# A nanobody against the ribosomal silencing factor RsfS

A tryptophan on one strand of RsfS offers its broad indole ring to an approaching protein. Around it lie aliphatic side chains, several acidic residues and a helical edge bearing another tryptophan. This site on the ribosomal silencing factor from Pseudomonadota is the target of a single-domain antibody, or nanobody. The structures and binding effects described here, however plausible, are predictions and have not been measured.

Target sequence: MTSEQLKDFVVKLLDEKKATNIHVIDVRGKSALTDFMVIASGTSSRQVSSLAEILQTSLHKEKIRALSLEGRSEGEWVLMDLNDVIVHLFKPEIRDHYNLETLWAEGEKSISAQRGLPSTLTP

Starting nanobody: QVQLQESGGGLVQAGGSLRLSCAASGSIFRIIGTGWYRQAPGKEREQVAGIDFRDVIGYADSVKGRFTISRDNDTVYLQMNSLKPEDTAVYYCAAVVLESDDSGRPHEYWGQGTQVTVSS

Co-folded model of the target and the binder:
Amino acid sequence: MTSEQLKDFVVKLLDEKKATNIHVIDVRGKSALTDFMVIASGTSSRQVSSLAEILQTSLHKEKIRALSLEGRSEGEWVLMDLNDVIVHLFKPEIRDHYNLETLWAEGEKSISAQRGLPSTLTP
Amino acid sequence: QVQLQESGGGLVQAGGSLRLSCAASGSIFRIIGTGWYRQAPGKEREQVAGIDFRDVIGYADSVKGRFTISRDNDTVYLQMNSLKPEDTAVYYCAAVVLESDDSGRPHEYWGQGTQVTVSS
């Protein structure tokens, strides 16, 4: 499975399983270590954990094992490292809080770097 | 607990260079991403560069081509070349970290800041 096919597989499965705000950042030619980042939200910690488990199980049927999977037990922020594709699954409030898409704006131009302070900065 | 420590700030003439370092220590499972931010007097804090654990890198337009972010283990660097008086600010590093004893909650940490002053 190519990196683009893997990205498409992940996005399709997340959409079918009702993940929201699915955003793909193409970093080919901008990173030597990965090709795509996929960021999505679940409505609850349980849905985020379930999405992670469903992704892992479905990818395993395709003979693809994640290099790592972190955060599944709490379901606040799951990181799944598929090497060519990095998947981040969030509860919405955690996603809004960190605004990580601005950190990774290389693929879309730097406009988001001007927005990009974490919302937990001390007043 | 995680600490971030900036170093490398100082006074430099326009056209000069400085290299900032941000060293992370503590109970770290994974640093998801690290950014450099700056704040000039009377201005809002802005992100100038960022790098993640897969070396995906971003820059603000105002520094692109002059600044280079890089990472070596838990230390992140900002090489600042062709410095201008407009680059004068306090520079902060911040990182989003998964701690080794945390149940998957990310935490953000900030350094204390280092002053960069570019004289004309």
């Amino acid at each position: 499975m190519t990196s683009e096919q893997l990205k498409d597989f992940v996005v399709k499965l997340l959409d079918e399983k009702k993940a929201t705000n699915i955003h793909v950042i193409d970093v080919r030619g901008k990173s030597a270590l990965t090709d795509f980042m996929v960021i999505a939200s679940g409505t609850s910690s349980r849905q985020v954990s379930s999405l992670a488990e469903i992704l892992q199980t479905s990818l395993h049927k395709e003979k693809i094992r994640a290099l790592s999977l972190e955060g599944r037990s709490e379901g606040e922020w799951v990181l799944m490292d598929l090497n060519d594709v990095i998947v981040h699954l969030f509860k919405p409030e955690i996603r809004d809080h960190y605004n990580l898409e601005t950190l990774w704006a290389e693929g879309e131009k730097s406009i988001s770097a001007q927005r990009g302070l974490p919302s937990t900065l001390t007043p | 607990q995680v600490q971030l420590q900036e170093s490398g700030g100082g006074l430099v003439q326009a056209g000069g260079s400085l290299r900032l370092s941000c060293a992370a220590s503590g109970s770290i499972f994974r640093i998801i991403g690290t950014g450099w931010y700056r704040q000039a007097p009377g201005k809002e804090r802005e992100q100038v560069a960022g790098i993640d654990f897969r070396d995906v890198i971003g820059y603000a337009d105002s520094v692109k081509g002059r600044f280079t972010i890089s990472r070596d283990n838990d230390t992140v660097y900002l090489q600042m070349n062709s410095l201008k008086p407009e680059d004068t600010a306090v520079y902060y590093c911040a990182a989003v970290v998964l701690e080794s004893d945390d149940s998957g909650r990310p935490h953000e940490y900030w350094g204390q800041g280092t002053q960069v002053t570019v004289s004309s």

Residues are numbered sequentially along each chain, without an antibody numbering scheme, and CDR1, CDR2 and CDR3 are the binder's three recognition loops. Each round alters the current lead, initially the starting nanobody, and is judged against it.

## CDR3 at the target's Trp77

Modeling suggests that, upon Val96Tyr in CDR3, the binder retains about the same affinity. The valine rests against the target's Trp77 and Tyr98, whereas the longer tyrosine keeps Tyr98, leaves Trp77 and reaches Leu100. One hydrophobic contact appears to replace another of similar worth, and the valine stays.

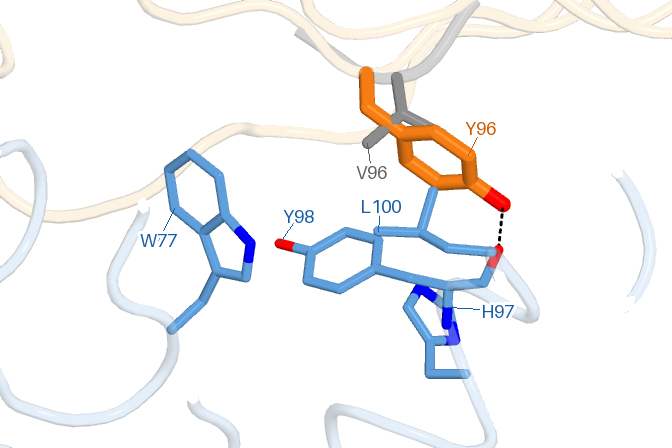
Val96Tyr near the target's Trp77, Tyr98 and Leu100, with the old side chain gray, the new one orange and target residues blue. Throughout, dashed lines are the polar contacts of just the one model drawn; only those that persist from model to model count as bonds in the text.

Bearing Pro106Asn, also in CDR3, the binder is predicted to bind less strongly. Proline lies against the target's Trp77, and the variant cannot be placed on the target with confidence. Asparagine is more polar and leaves the backbone freer, so either lost packing or a slacker loop could be responsible. Proline is kept.

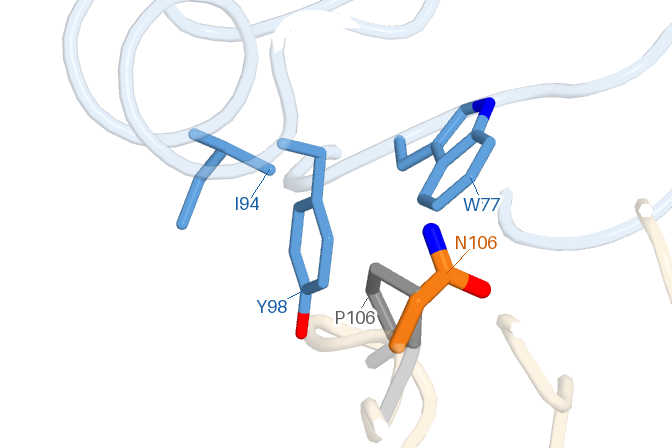
Pro106Asn, laid onto the earlier design's pose, with the target's Trp77, Ile94 and Tyr98.

## CDR2 and CDR3 around the central strands

Carrying Tyr59Arg in CDR2, the binder probably binds no differently from the current lead. The tyrosine only grazes the target's Glu106 and Ser110. Arginine grazes Glu106 without forming a salt bridge, and the binder's framework Trp110 loses the target's Leu121. An opposite charge nearby evidently does not guarantee an ion pair, and the change is set aside.

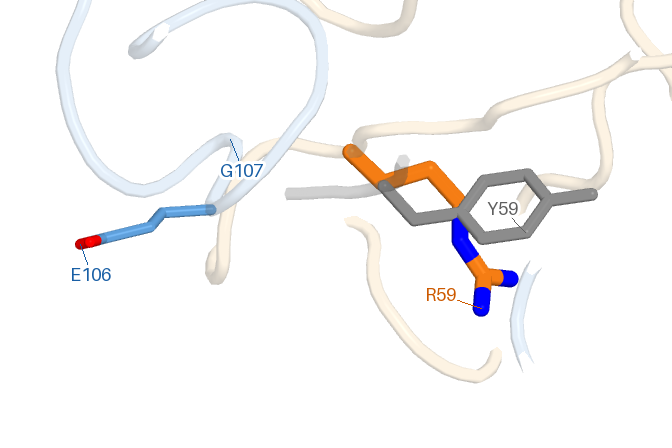
Tyr59Arg beside the target's Glu106 and Gly107.

Phe53Leu in CDR2 likely makes the nanobody a looser binder. The phenyl ring covers the target's Leu79 and Ile86, on the strands, while the leucine variant yields no reliable pose. Leucine is also hydrophobic, which suggests that this patch needs the breadth or flatness of a ring. Phenylalanine remains.

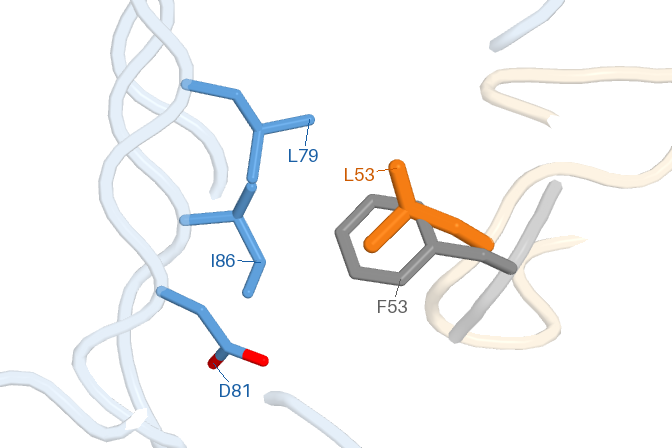
Phe53Leu, superimposed on the earlier design's pose, with the target's Leu79, Asp81 and Ile86.

With Leu98Phe in CDR3, modeling indicates a large gain in affinity. Leucine touches only the target's Glu70, but phenylalanine extends over Gly71 and Leu79 as well. Glycine has no side chain, so a flat ring can lie close to the backbone there. The binder's Ser103 also gains a backbone-to-backbone hydrogen bond with Gly71, and its Phe53 meets the target's Asp81. The ring seems to both fill space and settle the loop, and this variant becomes the current lead.

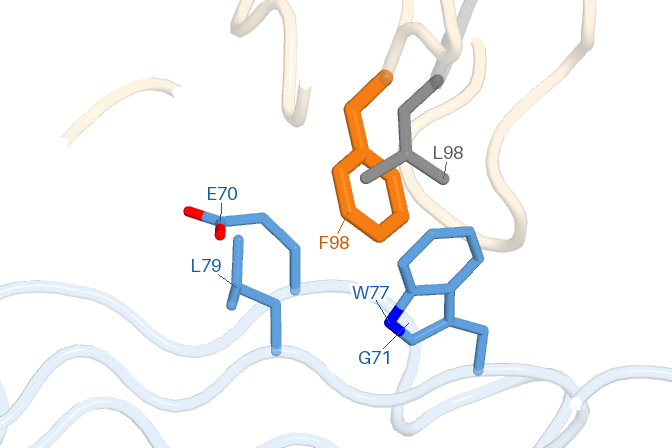
Leu98Phe among the target's Glu70, Gly71, Trp77 and Leu79.

## The helical edge and the acidic loop

With Gly58Ile in CDR2, the binder is expected to bind with essentially unchanged strength. Glycine sits at the fringe of the target's Leu103, Trp104 and Glu106, and isoleucine packs directly on Leu103. However, the binder's Gln47 loses that same leucine, its Phe53 leaves Asp81, and its Arg54 gives up a hydrogen bond to Asn83. Gains and losses may cancel, and the glycine is retained.

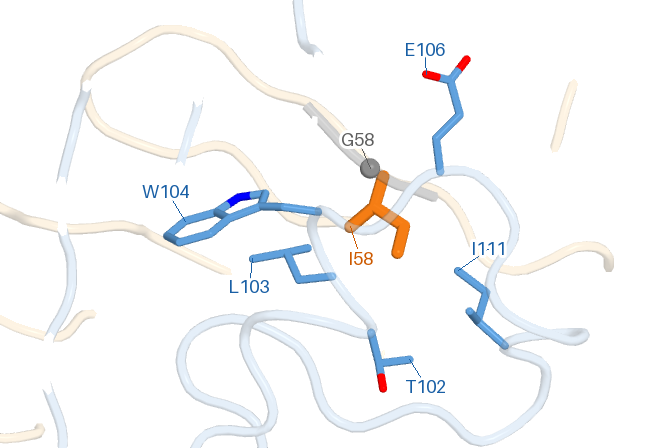
Gly58Ile near the target's Leu103, Trp104 and Glu106.

Carrying Phe98Tyr, the nanobody is probably a weaker binder than the current lead. The ring still covers the target's Glu70, Gly71 and Leu79, and the new hydroxyl hydrogen-bonds to the backbone of Trp77. The binder's Arg54 even adds packing against the target's Asn83. These contacts do not explain the decline, although stripping water from the hydroxyl might cost more than its bond returns. Phenylalanine stays.

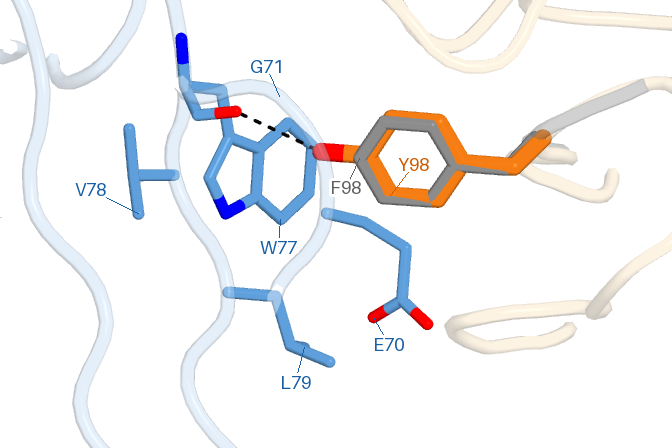
Phe98Tyr with the target's Glu70, Gly71, Trp77 and Leu79.

Arg105Asn in CDR3 likely loosens the binder's hold. Arginine packs against Glu74 and Glu76 in an acidic loop of the target and forms salt bridges with both. Asparagine preserves the packing but, being neutral, cannot pair with their charges. The positive charge therefore appears to be what matters, and the arginine is kept.

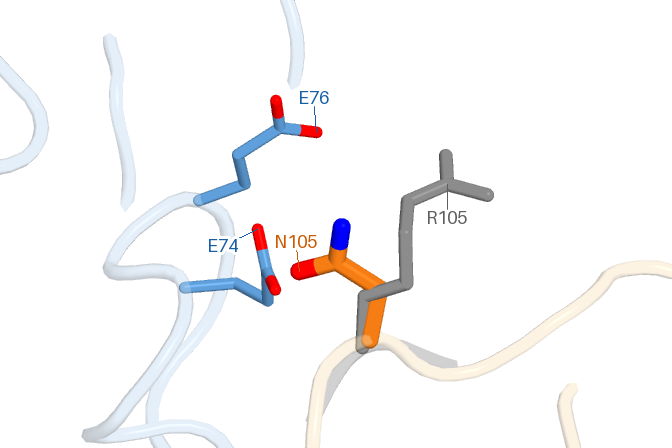
Arg105Asn facing the target's Glu74 and Glu76.

## CDR1 and its CDR2 neighbors

Modeling suggests that, upon Gly33Ile in CDR1 together with Ile57Thr in CDR2, the binder gains affinity. Glycine makes no steady contact, whereas isoleucine packs on the target's helical Leu100 and Leu103. Position 57 stays peripheral, brushing the target's Trp104 as isoleucine and Leu103 and Glu106 as threonine.

The pose also shifts. The binder's Arg30 gains a salt bridge to Asp81, and its Asp52 trades packing on Trp104 for a hydrogen bond, while its Gln47 and Phe53 lose Leu103 and Asp81, respectively. Covering the leucines is a plausible benefit, but neither change is tested alone, so the credit belongs to the pair. Both enter the current lead.

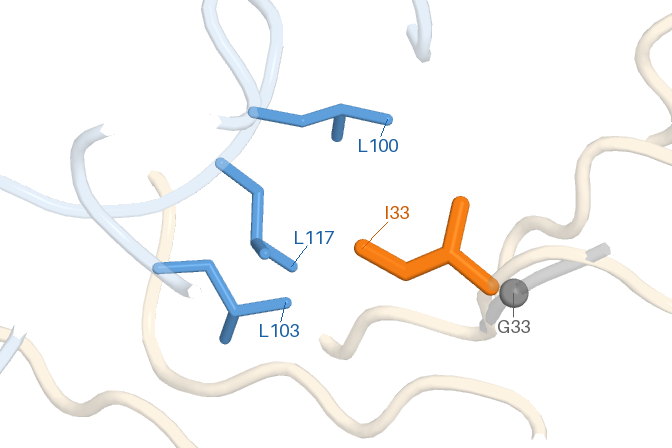
Gly33Ile with the target's Leu100, Leu103 and Leu117.

Bearing Arg30Asn in CDR1, the binder is predicted to hold the target less strongly. Arginine hydrogen-bonds to the target's Ser68 and forms salt bridges with Glu70 and Asp81, while the short, neutral asparagine finds no lasting partner. The pose moves: the binder's Phe29 leaves Glu70, and its Ile33 slides from Leu103 to Trp104. Contacts gained elsewhere apparently cannot replace this charged anchor, so arginine remains.

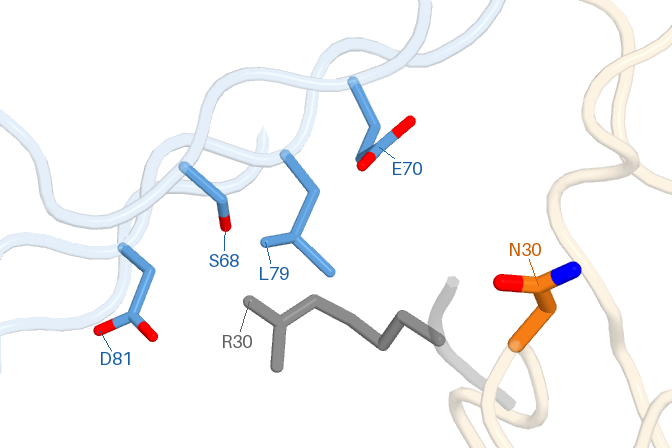
Arg30Asn near the target's Ser68, Glu70, Leu79 and Asp81.

## CDR2 between the target's loops and Trp104

Carrying both Gly50Tyr and Arg54Ser in CDR2, the binder is probably about as strong as the current lead. Glycine scarcely reaches the target's Leu103, whereas tyrosine hydrogen-bonds to its backbone and packs on it and on Ile111. Serine keeps the arginine's backbone hydrogen bond to the target's Ser31 but loses the salt bridge to Asp81 and the packing on Leu33, Thr34 and Ile86. The binder's Ile33 also lets go of Leu103. A gain at one position may mask a loss at the other, so neither change can be called neutral by itself. Neither is carried forward.

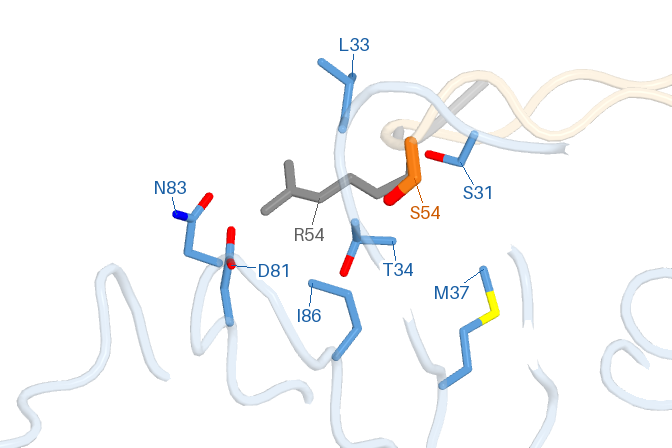
Arg54Ser with the target's Ser31, Leu33, Thr34, Asp81 and Ile86.

Val56Trp, again in CDR2, likely makes for a looser binder. Valine fits against the target's Val27 and Trp104. Tryptophan keeps these, adds Lys30 and Met37, and hydrogen-bonds to the backbone of Trp104. Yet the binder's Arg30 loses its salt bridge to Asp81, its Ile32 leaves Leu79, and its Arg54 leaves Thr34. The bulky indole seems to win local contacts at the expense of the surrounding fit, and valine stays.

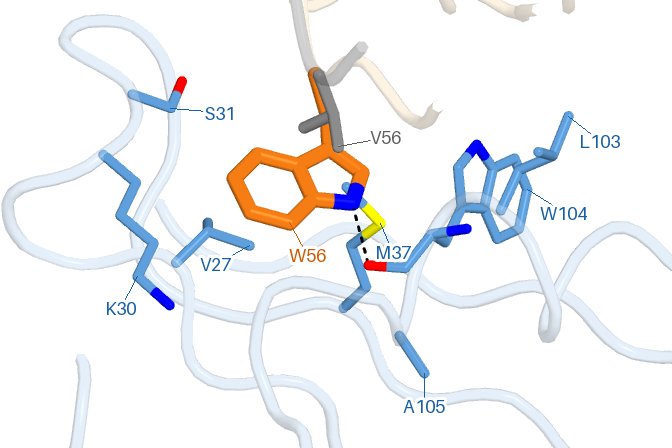
Val56Trp among the target's Val27, Lys30, Met37 and Trp104.

## The surface from Gly71 to Asp81

Upon Phe98Leu, which restores the starting residue, the modeled affinity falls sharply. Leucine holds the target's Glu70 but gives up Gly71 and Leu79. The pose shifts, and the binder loses the Ser103 backbone bond to Gly71, the Arg30 salt bridge to Asp81 and the framework Tyr37 contact with Leu117. The ring appears to support the interface beyond its own footprint, and it is retained.

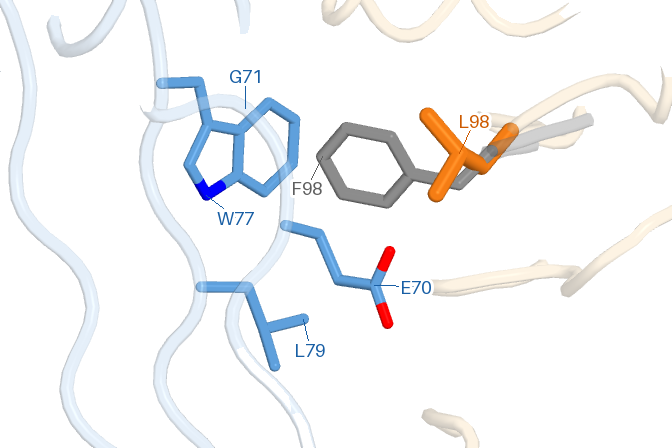
Phe98Leu beside the target's Glu70, Gly71, Trp77 and Leu79.

Bearing Phe53Tyr, the binder is predicted to bind more strongly. The ring stays on the target's Leu79 and leaves Ile86, while the hydroxyl hydrogen-bonds to Asp81. The binder's Arg54 gains a hydrogen bond to Asn83, its Val56 meets Met37, and its Tyr59 makes a backbone hydrogen bond with Glu106, although its Arg30 loses Asp81 and its Ile32 loses Leu79. Tyrosine plausibly suits this border between nonpolar and acidic surface because it keeps the ring that leucine lacks and offers the carboxylate a donor. The variant becomes the current lead.

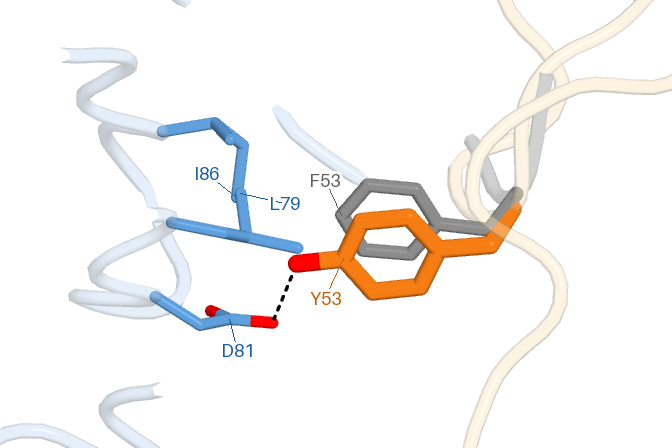
Phe53Tyr with the target's Leu79, Asp81 and Ile86.

Carrying Gly104His in CDR3, the binder probably matches the current lead in strength. Glycine skims the target's Gly71, Ser73 and Glu74, while histidine hydrogen-bonds to Ser73 and packs on Glu74. At a loop edge, such contacts may be worth little more than those with the water they replace. The change is not adopted.

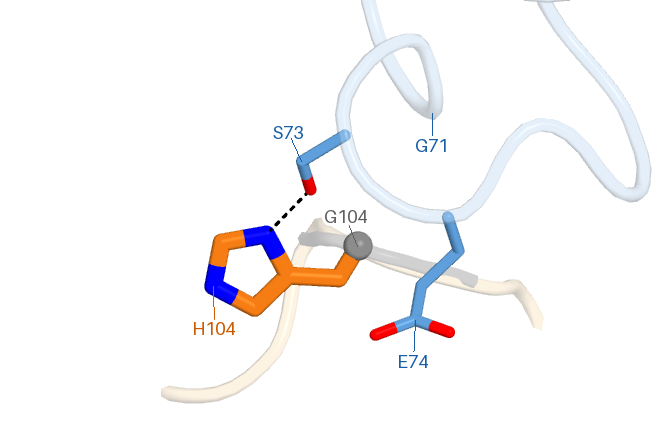
Gly104His near the target's Gly71, Ser73 and Glu74.

Phe98Ile likely makes the nanobody a much looser binder. In the current lead the ring lies over the target's Glu70 and Gly71, and isoleucine reaches only Glu70. The binder's Ile32 regains the target's Leu79, evidently without making up the loss. As with leucine, a branched aliphatic side chain seems unable to stand in for the flat ring, so phenylalanine stays.

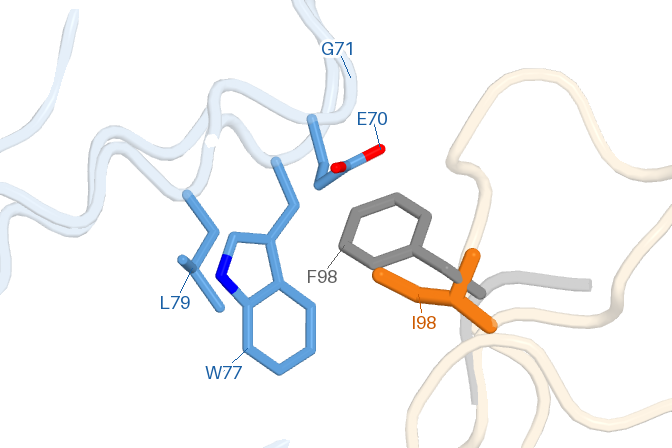
Phe98Ile with the target's Glu70, Gly71, Trp77 and Leu79.

## The assembled interface

The best design overall carries Gly33Ile, Phe53Tyr, Ile57Thr and Leu98Phe. It is predicted to bind far better than the starting nanobody, and its interface is modeled with confidence.

Final nanobody: QVQLQESGGGLVQAGGSLRLSCAASGSIFRIIITGWYRQAPGKEREQVAGIDYRDVTGYADSVKGRFTISRDNDTVYLQMNSLKPEDTAVYYCAAVVFESDDSGRPHEYWGQGTQVTVSS

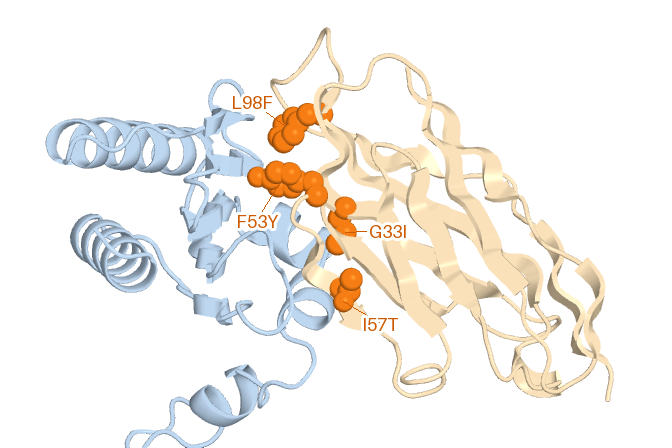
The whole final complex, with the target pale blue, the binder pale orange and side chains that differ from the start as orange spheres.

## What RsfS asks of a binder

The predictions favor, above all, phenylalanine at binder position 98, over the target's Glu70 and Gly71. At position 53 they favor tyrosine, with its ring on the target's Leu79 and its hydroxyl at Asp81. They also favor arginines at 30 and 105, facing the target's Glu70 and Glu76, proline at 106 against Trp77, and a compact valine at 56 beside Trp104. Isoleucine at 33, covering the target's helical leucines, is supported only in company with threonine at 57. The binder's Arg54 makes extensive contacts, but its individual worth is unresolved.

The models argue against aliphatic residues in place of either ring, a hydroxyl at 98, tryptophan at 56, and asparagine at 30, 105 or 106. The larger side chains tried at 58, 59, 96 and 104 bring no clear predicted benefit. On this surface, an added contact appears useful only when its chemistry fits the spot and the rest of the interface can accommodate it.